The target was a bacterial nucleoside diphosphate kinase regulator, possibly a single domain of it. Its site comprised several strands with adjoining loops and a short stretch of helix, and the binder was an antibody Fv.

Target sequence: MIKQNVPKEILITEANLKRLEGIIQYAPISNEHQKDNLERLSEDLERATVVDSKDIPPDVVTINSTLQIRDLDSGEEMMFTVVLPSNADVSQGRISLLAPVGSAVVGYRSGDVVEWCVPAGLKRLKIERVLYQPEAAGDLDE

Starting Fv: VH: QVQLVQSGAEVRKPGASVKVSCKASGDTFTRYLISWVRQAPGQGLEWMGGIVISTGKANYAQAFQGRVTITANESTSTAYMELSSLRSEDTAIYYCARLGISILAAYYWGAGTLVTVSS VL: DIQMTQSPSTLSASIGDRVTITCRASEGILDSLAWYQQKPGKAPKLLIYKASNLQSGAPSRFSGSGSGTDFTLTISSLQPDDFATYYCQQIYGPFETFGGGTKLEIK

Predicted starting complex, target first:
Amino acid sequence: MIKQNVPKEILITEANLKRLEGIIQYAPISNEHQKDNLERLSEDLERATVVDSKDIPPDVVTINSTLQIRDLDSGEEMMFTVVLPSNADVSQGRISLLAPVGSAVVGYRSGDVVEWCVPAGLKRLKIERVLYQPEAAGDLDE
Amino acid sequence: QVQLVQSGAEVRKPGASVKVSCKASGDTFTRYLISWVRQAPGQGLEWMGGIVISTGKANYAQAFQGRVTITANESTSTAYMELSSLRSEDTAIYYCARLGISILAAYYWGAGTLVTVSS
Amino acid sequence: DIQMTQSPSTLSASIGDRVTITCRASEGILDSLAWYQQKPGKAPKLLIYKASNLQSGAPSRFSGSGSGTDFTLTISSLQPDDFATYYCQQIYGPFETFGGGTKLEIK
């Protein structure tokens, strides 16, 4: 029996939604794991609550937000910024929205547990804290 | 073993600015958040803002928005807090604190920098 | 703007007493709460992180509980070293807020 968590409603700004829909539509898919993760993101976006940038809660992961996560299987903790694919640079902690972990976290909030697909199966991570959100900081030129 | 070493006491006149430094020693100055917290005489702790060291992005408490600037120099392991348009009620001890990725709490604190604003 | 309401502001107690200090958040913060002890002339010292985890080196008579909006710091048997001011702090999202503090005085 598949244990289904009731999907949490994600929150997204209108601007972020338009950018993500465009990116997902033309995303190159090179393997089944990328496909599965993008399908999960698309499903999240379909049921998302859309708000203006001024109304997004500051603990929501938006494009260019910096967050701290914990891998619930390994206990490993990471800090990264989720970015547009064109701005990705793993060595600088900038993770693409199309990458597995990036696609898993967008629209979710501090305290949420999310899943994403890797070759070994599904991994679970907890969003421990949103450390920086452009909308909350007033930095909307990202 | 991490130590946060703050710059020395400052005296300023109303309307001036002050810049306090906080240098981390004994560990790398990466993947941490530095918070700035002040405490006026006889008062409680007041968060002013914080900075994500690896990105240089800062958050500010609404009460200080527009008057405080928090920056960091990763190469010197130093964070800075600059407060402008000083008033006598800005007289306080200014602390820096480091929040680590594991515990999400300020375990390491500087000893504080007394800033006195008087005419 | 998450407000933290800490009570009481002053607490008088005797050595050996069980002491409780409370914090209430104006909105849910999950377990993103820390407790600090501060003595005069010193920087705050971390006691509890993530609402209930005792920091290494803190005495085992300290414990924290709560989640969401209501949090409690408990000292099971008050010792002379515990007379100090205590602060809670929310660390939910990008902003942080301290409670107003509780000064624990000897009776």
């Amino acid at each position: 029996m598949i244990k289904q968590n009731v999907p949490k409603e994600i929150l997204i700004t209108e601007a972020n939604l338009k950018r993500l829909e465009g990116i997902i539509q033309y995303a190159p898919i090179s393997n089944e794991h990328q496909k599965d993760n993008l399908e999960r993101l698309s499903e999240d976006l379909e049921r998302a609550t859309v708000v203006d940038s001024k109304d997004i809660p500051p603990d929501v992961v938006t494009i260019n937000s910096t967050l701290q996560i914990r891998d619930l299987d390994s206990g490993e903790e990471m800090m990264f910024t989720v970015v547009l694919p064109s701005n990705a640079d793993v060595s600088q902690g900038r993770i693409s929205l199309l990458a597995p972990v990036g696609s898993a976290v967008v629209g979710y909030r501090s305290g949420d547990v999310v899943e994403w697909c890797v070759p070994a199966g599904l991994k679970r991570l907890k969003i421990e804290r949103v450390l920086y959100q452009p909308e909350a900081a007033g930095d909307l030129d990202e | 073993q991490v130590q946060l070493v703050q710059s020395g006491a400052e005296v300023r006149k109303p309307g001036a600015s002050v810049k306090v430094s906080c240098k981390a020693s004994g560990d790398t100055f990466t993947r941490y958040l530095i918070s700035w917290v002040r405490q006026a005489p006889g008062q409680g702790l007041e968060w002013m803002g914080g900075i994500v060291i690896s990105t240089g992005k800062a958050n500010y408490a609404q009460a200080f928005q527009g008057r405080v600037t928090i920056t960091a120099n990763e190469s010197t392991s130093t964070a800075y807090m600059e407060l402008s348009s000083l008033r006598s009620e800005d007289t306080a001890i200014y602390y820096c604190a480091r929040l680590g990725i594991s515990i999400l709490a300020a375990y390491y604190w500087g000893a504080g920098t007394l800033v006195t604003v008087s005419s | 703007d998450i407000q933290m309401t800490q009570s009481p502001s002053t607490l008088s107690a005797s050595i050996g007493d069980r002491v409780t200090i409370t914090c209430r958040a104006s909105e849910g913060i999950l377990d993103s709460l820390a407790w600090y002890q501060q003595k005069p002339g010193k920087a705050p010292k971390l006691l509890i992180y993530k609402a209930s985890n005792l920091q290494s080196g803190a005495p085992s008579r300290f414990s924290g509980s709560g989640s969401g909006t209501d949090f409690t710091l408990t000292i099971s048997s008050l010792q002379p070293d515990d007379f100090a001011t205590y602060y809670c702090q929310q660390i939910y999202g990008p902003f942080e807020t301290f409670g107003g503090g509780t000064k624990l005085e000897i009776k």

All structures and binding outcomes were computed, and none was tested experimentally. Residues are numbered sequentially along each chain; H: and L: mark the binder's heavy and light chains, and target residues have no prefix.

In the starting model, CDR-L3 met Pro58, Asp59, Ser110, Arg129 and Ala136, CDR-H2 lay against Leu131 and Tyr132, and CDR-H3 reached Gln68, Glu77, Glu128 and Arg129. Each variant was compared with its parent sequence, the best design at that point.

## Variant 1: L:Tyr92His

L:Tyr92, in CDR-L3, hydrogen-bonded to Asp59 and rested against it and Ser110. Following L:Tyr92His, predicted binding was essentially unaltered, and the parent sequence was kept. Histidine preserved these contacts and added a hydrogen bond from its backbone to Ser110, suggesting that another polar ring could do the same job.

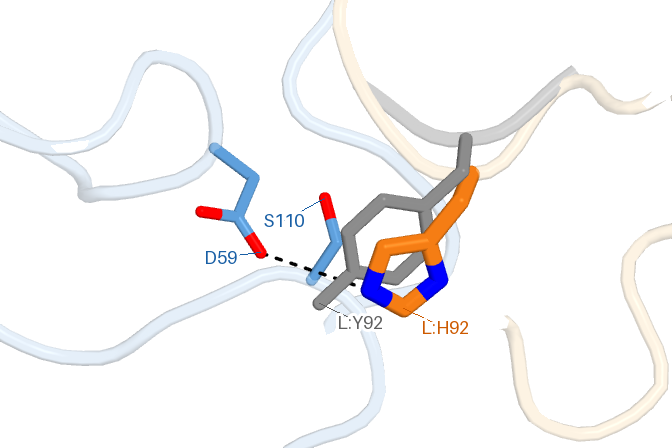
L:Tyr92His beside Asp59 and Ser110, with the old side chain gray, the new one orange and target residues blue. In every panel, a dashed line is a polar contact in that particular model; only those that persist from model to model count as bonds in the text.

## Variant 2: L:Pro94Phe

L:Pro94, in CDR-L3, lay against Pro58. With L:Pro94Phe in place, predicted binding was far weaker than for the parent sequence. The phenylalanine could not be placed reliably; its bulk, or the loss of proline's backbone constraint, may have disturbed the loop.

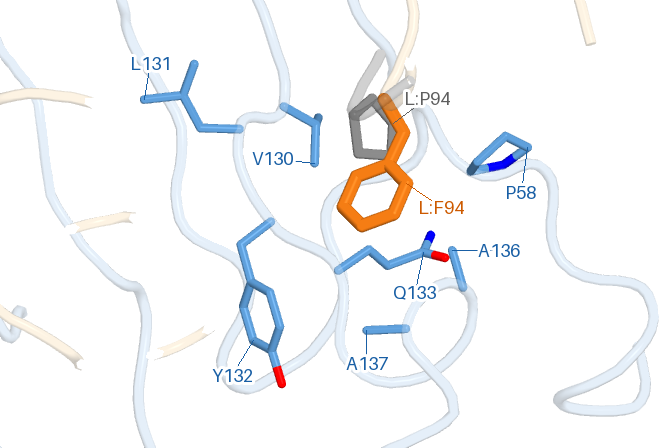
L:Pro94Phe with Pro58, Val130 to Gln133, Ala136 and Ala137.

## Variant 3: H:Leu99Glu

H:Leu99, in CDR-H3, only grazed Arg129. For the H:Leu99Glu variant, computed binding showed a gain over the parent sequence, and the mutation was carried forward. Glutamate formed a salt bridge with Arg129, already paired with L:Glu96 in the starting model. A second carboxylate probably suited this positive charge better than a hydrocarbon did.

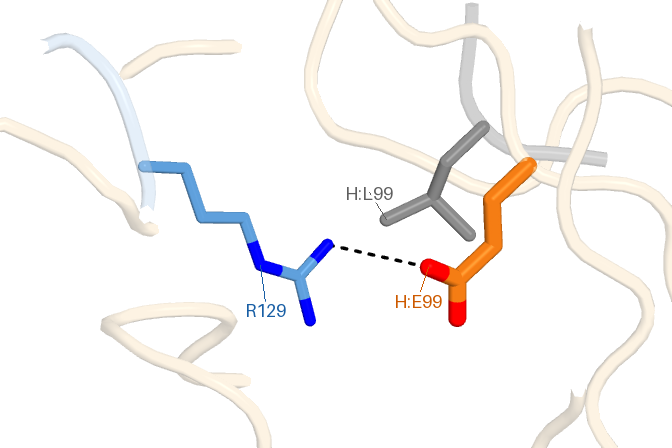
H:Leu99Glu beside Arg129.

## Variant 4: L:Ile91Tyr

L:Ile91, in CDR-L3, packed against Arg129 and hydrogen-bonded to it through its own backbone. With L:Ile91Tyr, the Fv was predicted to bind much like the parent sequence, which was retained. Both contacts persisted, while H:Leu104 gained packing with Gln68 and lost it with Arg129. The hydrogen bond needed no particular side chain, which may explain the tolerance.

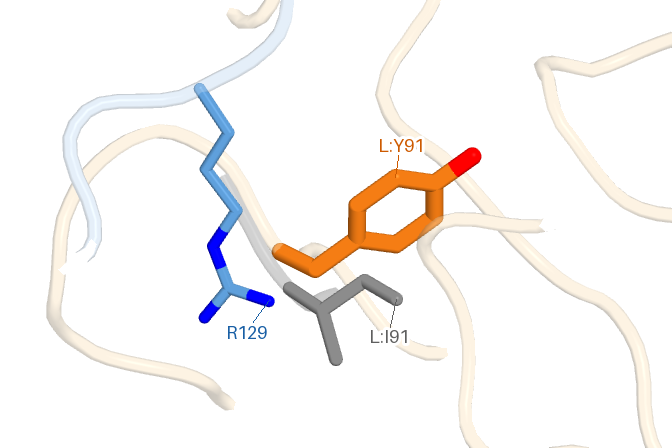
L:Ile91Tyr beside Arg129.

## Variant 5: H:Ser102His + L:Gly93Arg

H:Ser102, in CDR-H3, lightly touched Gln68 and Glu77, and the backbone of L:Gly93, in CDR-L3, hydrogen-bonded to Arg129. The modelled complex with H:Ser102His + L:Gly93Arg was much less tight than that of the parent sequence. Neither new residue had a dependable position. Arginine may have crowded or repelled Arg129, but the two mutations were not separated.

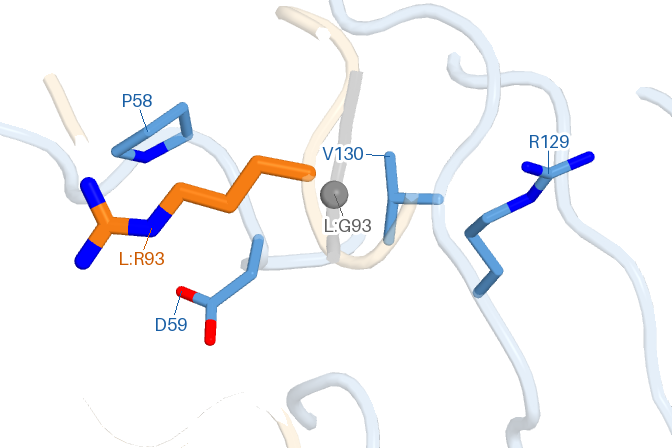
L:Gly93Arg with Pro58, Asp59, Arg129 and Val130.

## Variant 6: H:Phe29Ser

H:Phe29, in CDR-H1, made no persistent contact with the target. Following H:Phe29Ser, predicted binding was enhanced, and this variant became the parent sequence. Serine also lacked a stable contact, so the contacts did not explain the gain.

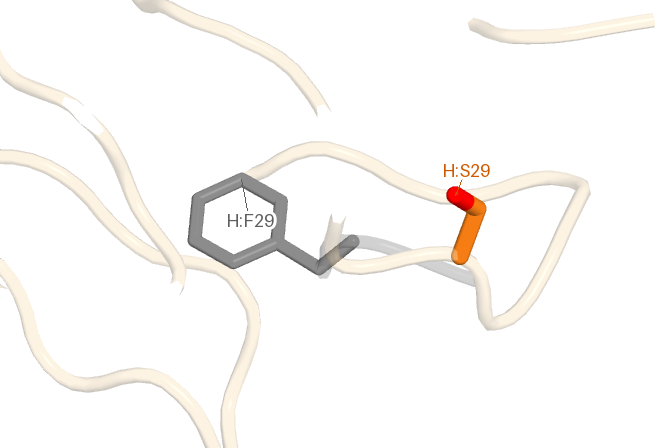
H:Phe29Ser, with the old binder laid onto the new pose and no target residue close enough to draw.

## Variant 7: L:Tyr92Phe + L:Phe95Tyr

In CDR-L3, L:Tyr92 hydrogen-bonded to Asp59, and L:Phe95 lay against Pro58 and Ala136. With L:Tyr92Phe + L:Phe95Tyr in place, computed binding was far weaker than for the parent sequence. Both rings kept their packing, and L:Tyr95 gained a hydrogen bond to the Ala136 backbone, but L:Phe92 lost the one to Asp59. That loss was a plausible cause, since the tolerated histidine had kept the bond, although a cost from L:Tyr95 could not be excluded.

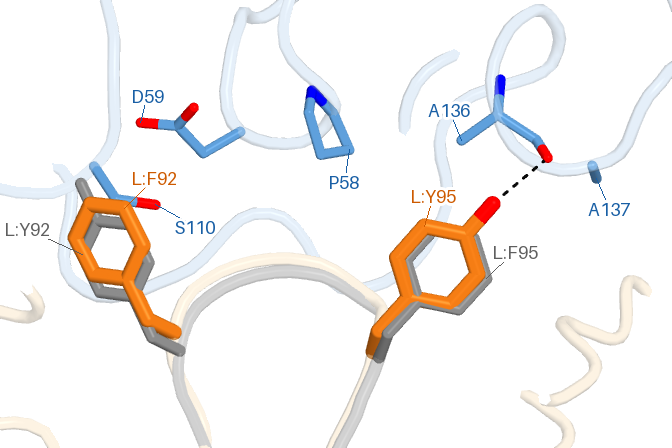
L:Tyr92Phe + L:Phe95Tyr with Pro58, Asp59, Ser110, Ala136 and Ala137.

## Variant 8: H:Ser54Asn + H:Ile103Thr

H:Ser54, in CDR-H2, brushed Met79, while H:Ile103, in CDR-H3, had no consistent target partner. For H:Ser54Asn + H:Ile103Thr, the predicted result was a gain in binding, and both mutations were carried forward.

H:Asn54 hydrogen-bonded to the Gln92 backbone, whereas H:Thr103 remained without a partner. H:Arg31 gained hydrogen bonds to the backbones of Val90 and Ser91, and H:Val52 met Thr66. Meanwhile, CDR-H3 gave up contacts with Gln68, Met79 and Arg129. The longer amide may have secured the heavy chain against the Val90–Gln92 loop, although this variant alone could not apportion credit.

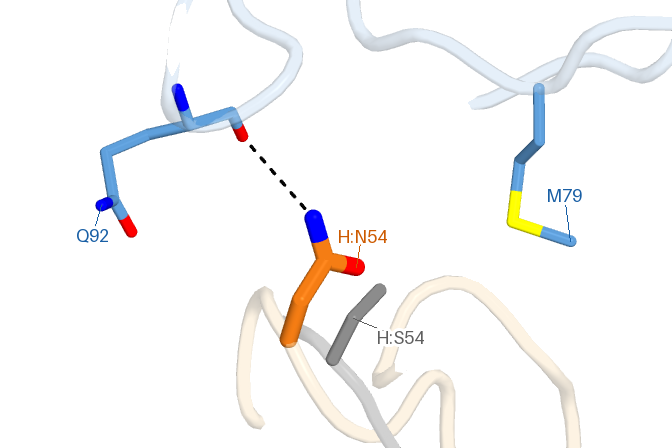
H:Ser54Asn with Met79 and Gln92.

## Variant 9: H:Leu104Gly + L:Ile91Tyr

H:Leu104, in CDR-H3, rested on Gln68 and Glu128, and the L:Ile91 backbone bonded to Arg129. Carrying H:Leu104Gly + L:Ile91Tyr, the Fv was expected to bind about as well as the parent sequence, which stayed in place. Glycine only skimmed Arg129, tyrosine kept the backbone bond and packed against that arginine, and H:Leu33 lost contact with Leu131. Either the H:Leu104 side chain contributed little or the tyrosine offset its removal.

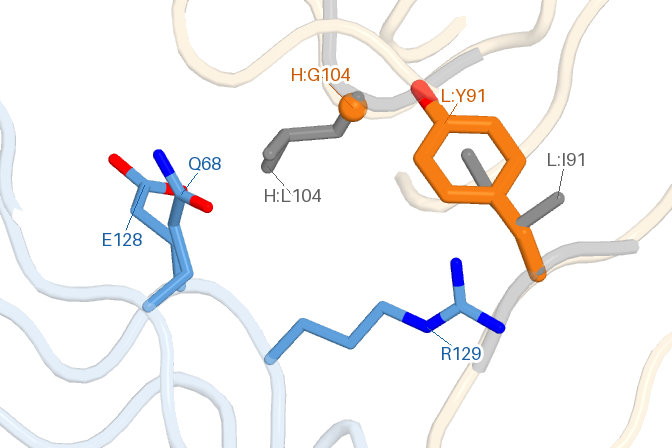
H:Leu104Gly + L:Ile91Tyr with Gln68, Glu128 and Arg129.

## Variant 10: H:Val52Tyr

H:Val52, in CDR-H2, sat against Thr66. The H:Val52Tyr complex was predicted to be much less tight than that of the parent sequence. Tyrosine lay on Met79 and Leu131 instead, and H:Leu104 regained Arg129, but H:Leu33 lost Leu131 and H:Arg31 lost its bonds to Val90 and Ser91. The large ring probably shifted the heavy-chain loops away from their partners.

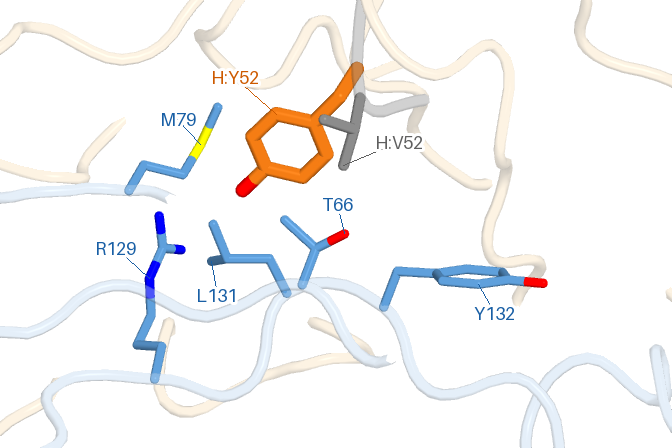
H:Val52Tyr with Thr66, Met79, Arg129, Leu131 and Tyr132.

## Variant 11: H:Tyr32Asp

H:Tyr32, in CDR-H1, made marginal contact with Met79. Following H:Tyr32Asp, predicted binding was reduced. Aspartate found no lasting partner, H:Arg31 lost both bonds to the target loop, and H:Val52 moved from Thr66 to Met79, although CDR-H3 gained packing with Gln68 and Arg129. The tyrosine may have helped mainly by positioning the adjacent H:Arg31.

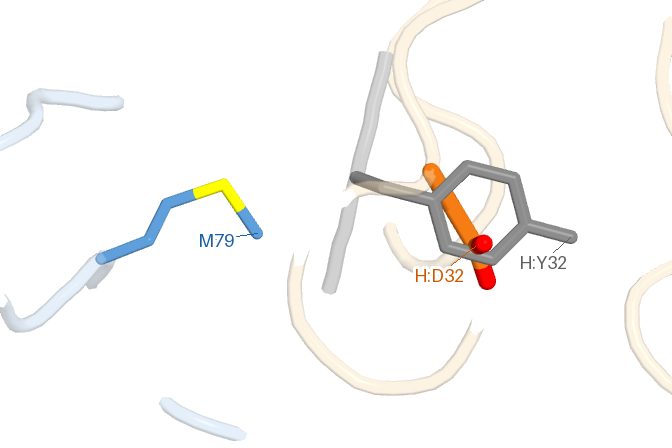
H:Tyr32Asp near Met79.

## Variant 12: H:Asn54Ser

H:Asn54 hydrogen-bonded to the Gln92 backbone, and this mutation restored the starting serine while keeping H:Thr103. With H:Asn54Ser in place, modelled binding was weaker than for the parent sequence. The Gln92 bond disappeared, along with the H:Arg31 bonds and the packing of H:Val52 against Thr66, while H:Ile101 recovered its backbone bond to Gln68. This reversal isolated a contribution from asparagine and suggested that serine was too short to reach the loop.

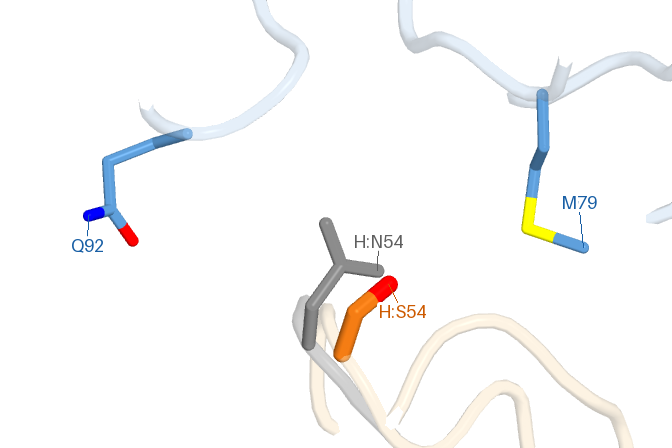
H:Asn54Ser with Met79 and Gln92.

## Variant 13: L:Pro94Ile

L:Pro94 still rested against Pro58. For the L:Pro94Ile variant, computed binding showed a large loss relative to the parent sequence. Isoleucine touched Val130, Tyr132 and Gln133 as well as Pro58, so lost contacts did not account for the result. Together with the phenylalanine variant, this suggested that proline's compact, rigid ring mattered more than added hydrophobic surface.

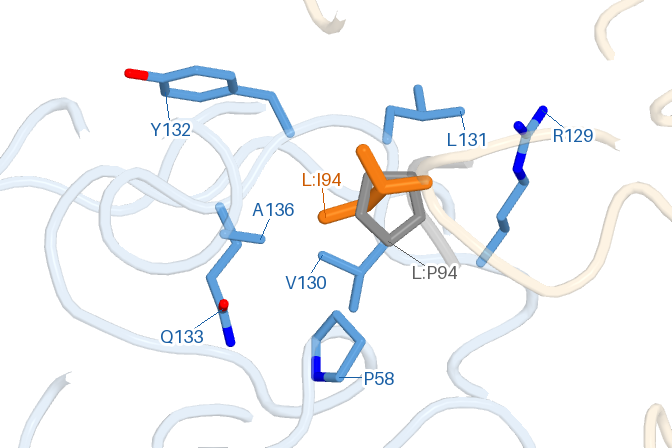
L:Pro94Ile with Pro58, Arg129 to Gln133 and Ala136.

## Variant 14: H:Ser102Asn + L:Pro94Ser

The H:Ser102 backbone hydrogen-bonded to Glu77, and L:Pro94 contacted Pro58. With H:Ser102Asn + L:Pro94Ser, the Fv was predicted to bind more loosely. Asparagine only grazed Glu77, and serine exchanged the Pro58 packing for a backbone-to-backbone hydrogen bond with Val130. L:Lys50 gained a salt bridge to Glu77, while H:Leu33 lost Leu131. The result fitted a need for proline's shape rather than small size alone, though H:Asn102 may have shared the cost.

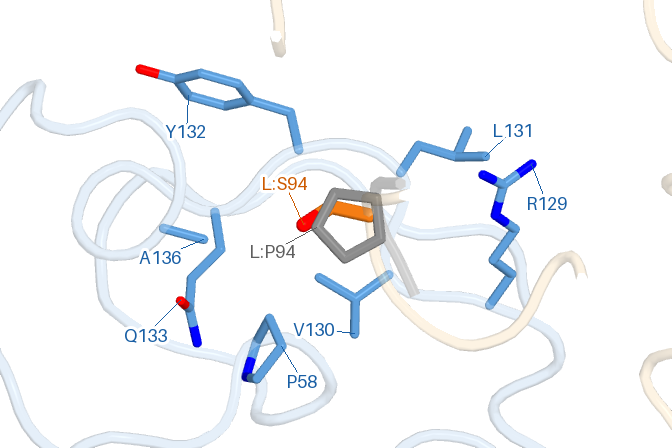
L:Pro94Ser with Pro58, Arg129 to Gln133 and Ala136.

## Variant 15: H:Lys57Met + L:Gly93Trp

H:Lys57, in CDR-H2, lay against Tyr132, and the L:Gly93 backbone bonded to Arg129. The modelled complex with H:Lys57Met + L:Gly93Trp was far less tight than that of the parent sequence. Both contacts survived, tryptophan reached Pro58, and L:Pro94 gained Val130 and Leu131. However, H:Leu33 lost Leu131 and H:Ser102 lost its bond to Glu77. As in variant 5, a bulky replacement for glycine may have distorted the fit, but neither variant isolated that position.

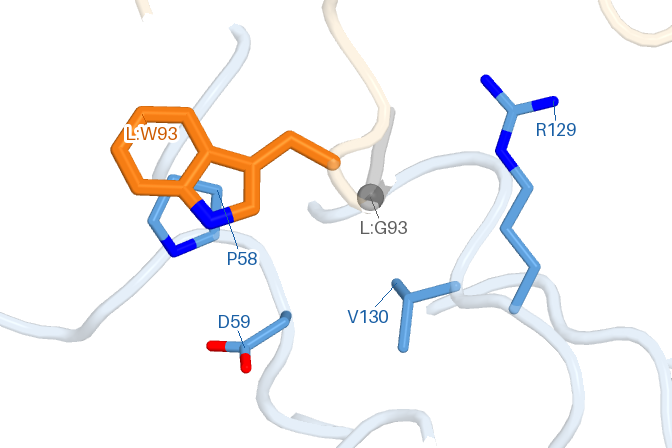
L:Gly93Trp with Pro58, Asp59, Arg129 and Val130.

## Final design and target preferences

The best design was variant 8, which carried H:Phe29Ser + H:Ser54Asn + H:Leu99Glu + H:Ile103Thr. Its predicted binding was far better than that of the starting Fv, and its interface was modelled with confidence.

Final Fv: VH: QVQLVQSGAEVRKPGASVKVSCKASGDTSTRYLISWVRQAPGQGLEWMGGIVINTGKANYAQAFQGRVTITANESTSTAYMELSSLRSEDTAIYYCAREGISTLAAYYWGAGTLVTVSS VL: DIQMTQSPSTLSASIGDRVTITCRASEGILDSLAWYQQKPGKAPKLLIYKASNLQSGAPSRFSGSGSGTDFTLTISSLQPDDFATYYCQQIYGPFETFGGGTKLEIK

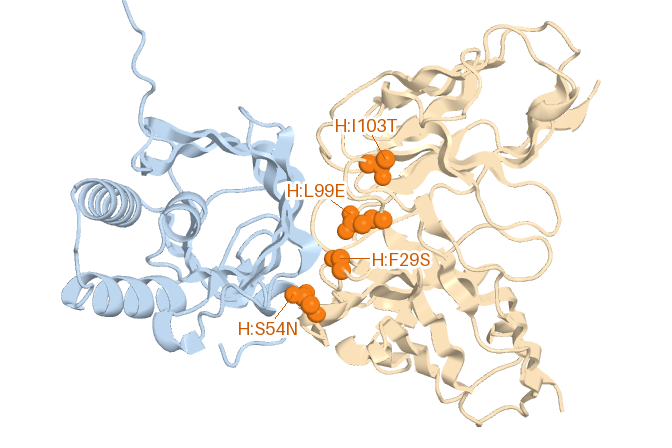
The final complex, with the target pale blue, the binder pale orange and side chains that differ from the start as orange spheres.

The predictions favored surrounding Arg129 with acidic side chains, L:Glu96 and H:Glu99, and with backbone hydrogen bonds from L:Ile91 and L:Gly93. The H:Glu99 salt bridge appeared when the mutation was introduced, though it was not among the final model's contacts. In CDR-L3, they also favored L:Pro94 against Pro58 and, apparently, a ring able to hydrogen-bond to Asp59, either L:Tyr92 or L:His92.

On the heavy chain, the models preferred the amide of H:Asn54, which joined H:Arg31 in bonding to the Val90–Gln92 backbone, and the compact H:Val52 against Thr66. H:Leu33, H:Asn59 and H:Lys57 covered Leu131 and Tyr132. H:Ser29 was preferred to phenylalanine for no evident reason, and H:Leu104Gly was tolerated alongside L:Ile91Tyr.

The predictions argued against replacing L:Pro94, exchanging H:Val52 for a large ring or changing H:Tyr32 to aspartate. Less certainly, because the mutations came in pairs, they disfavored bulk in place of L:Gly93 and loss of the Asp59 hydrogen bond. Extra packing from a larger side chain was not by itself enough to improve predicted binding.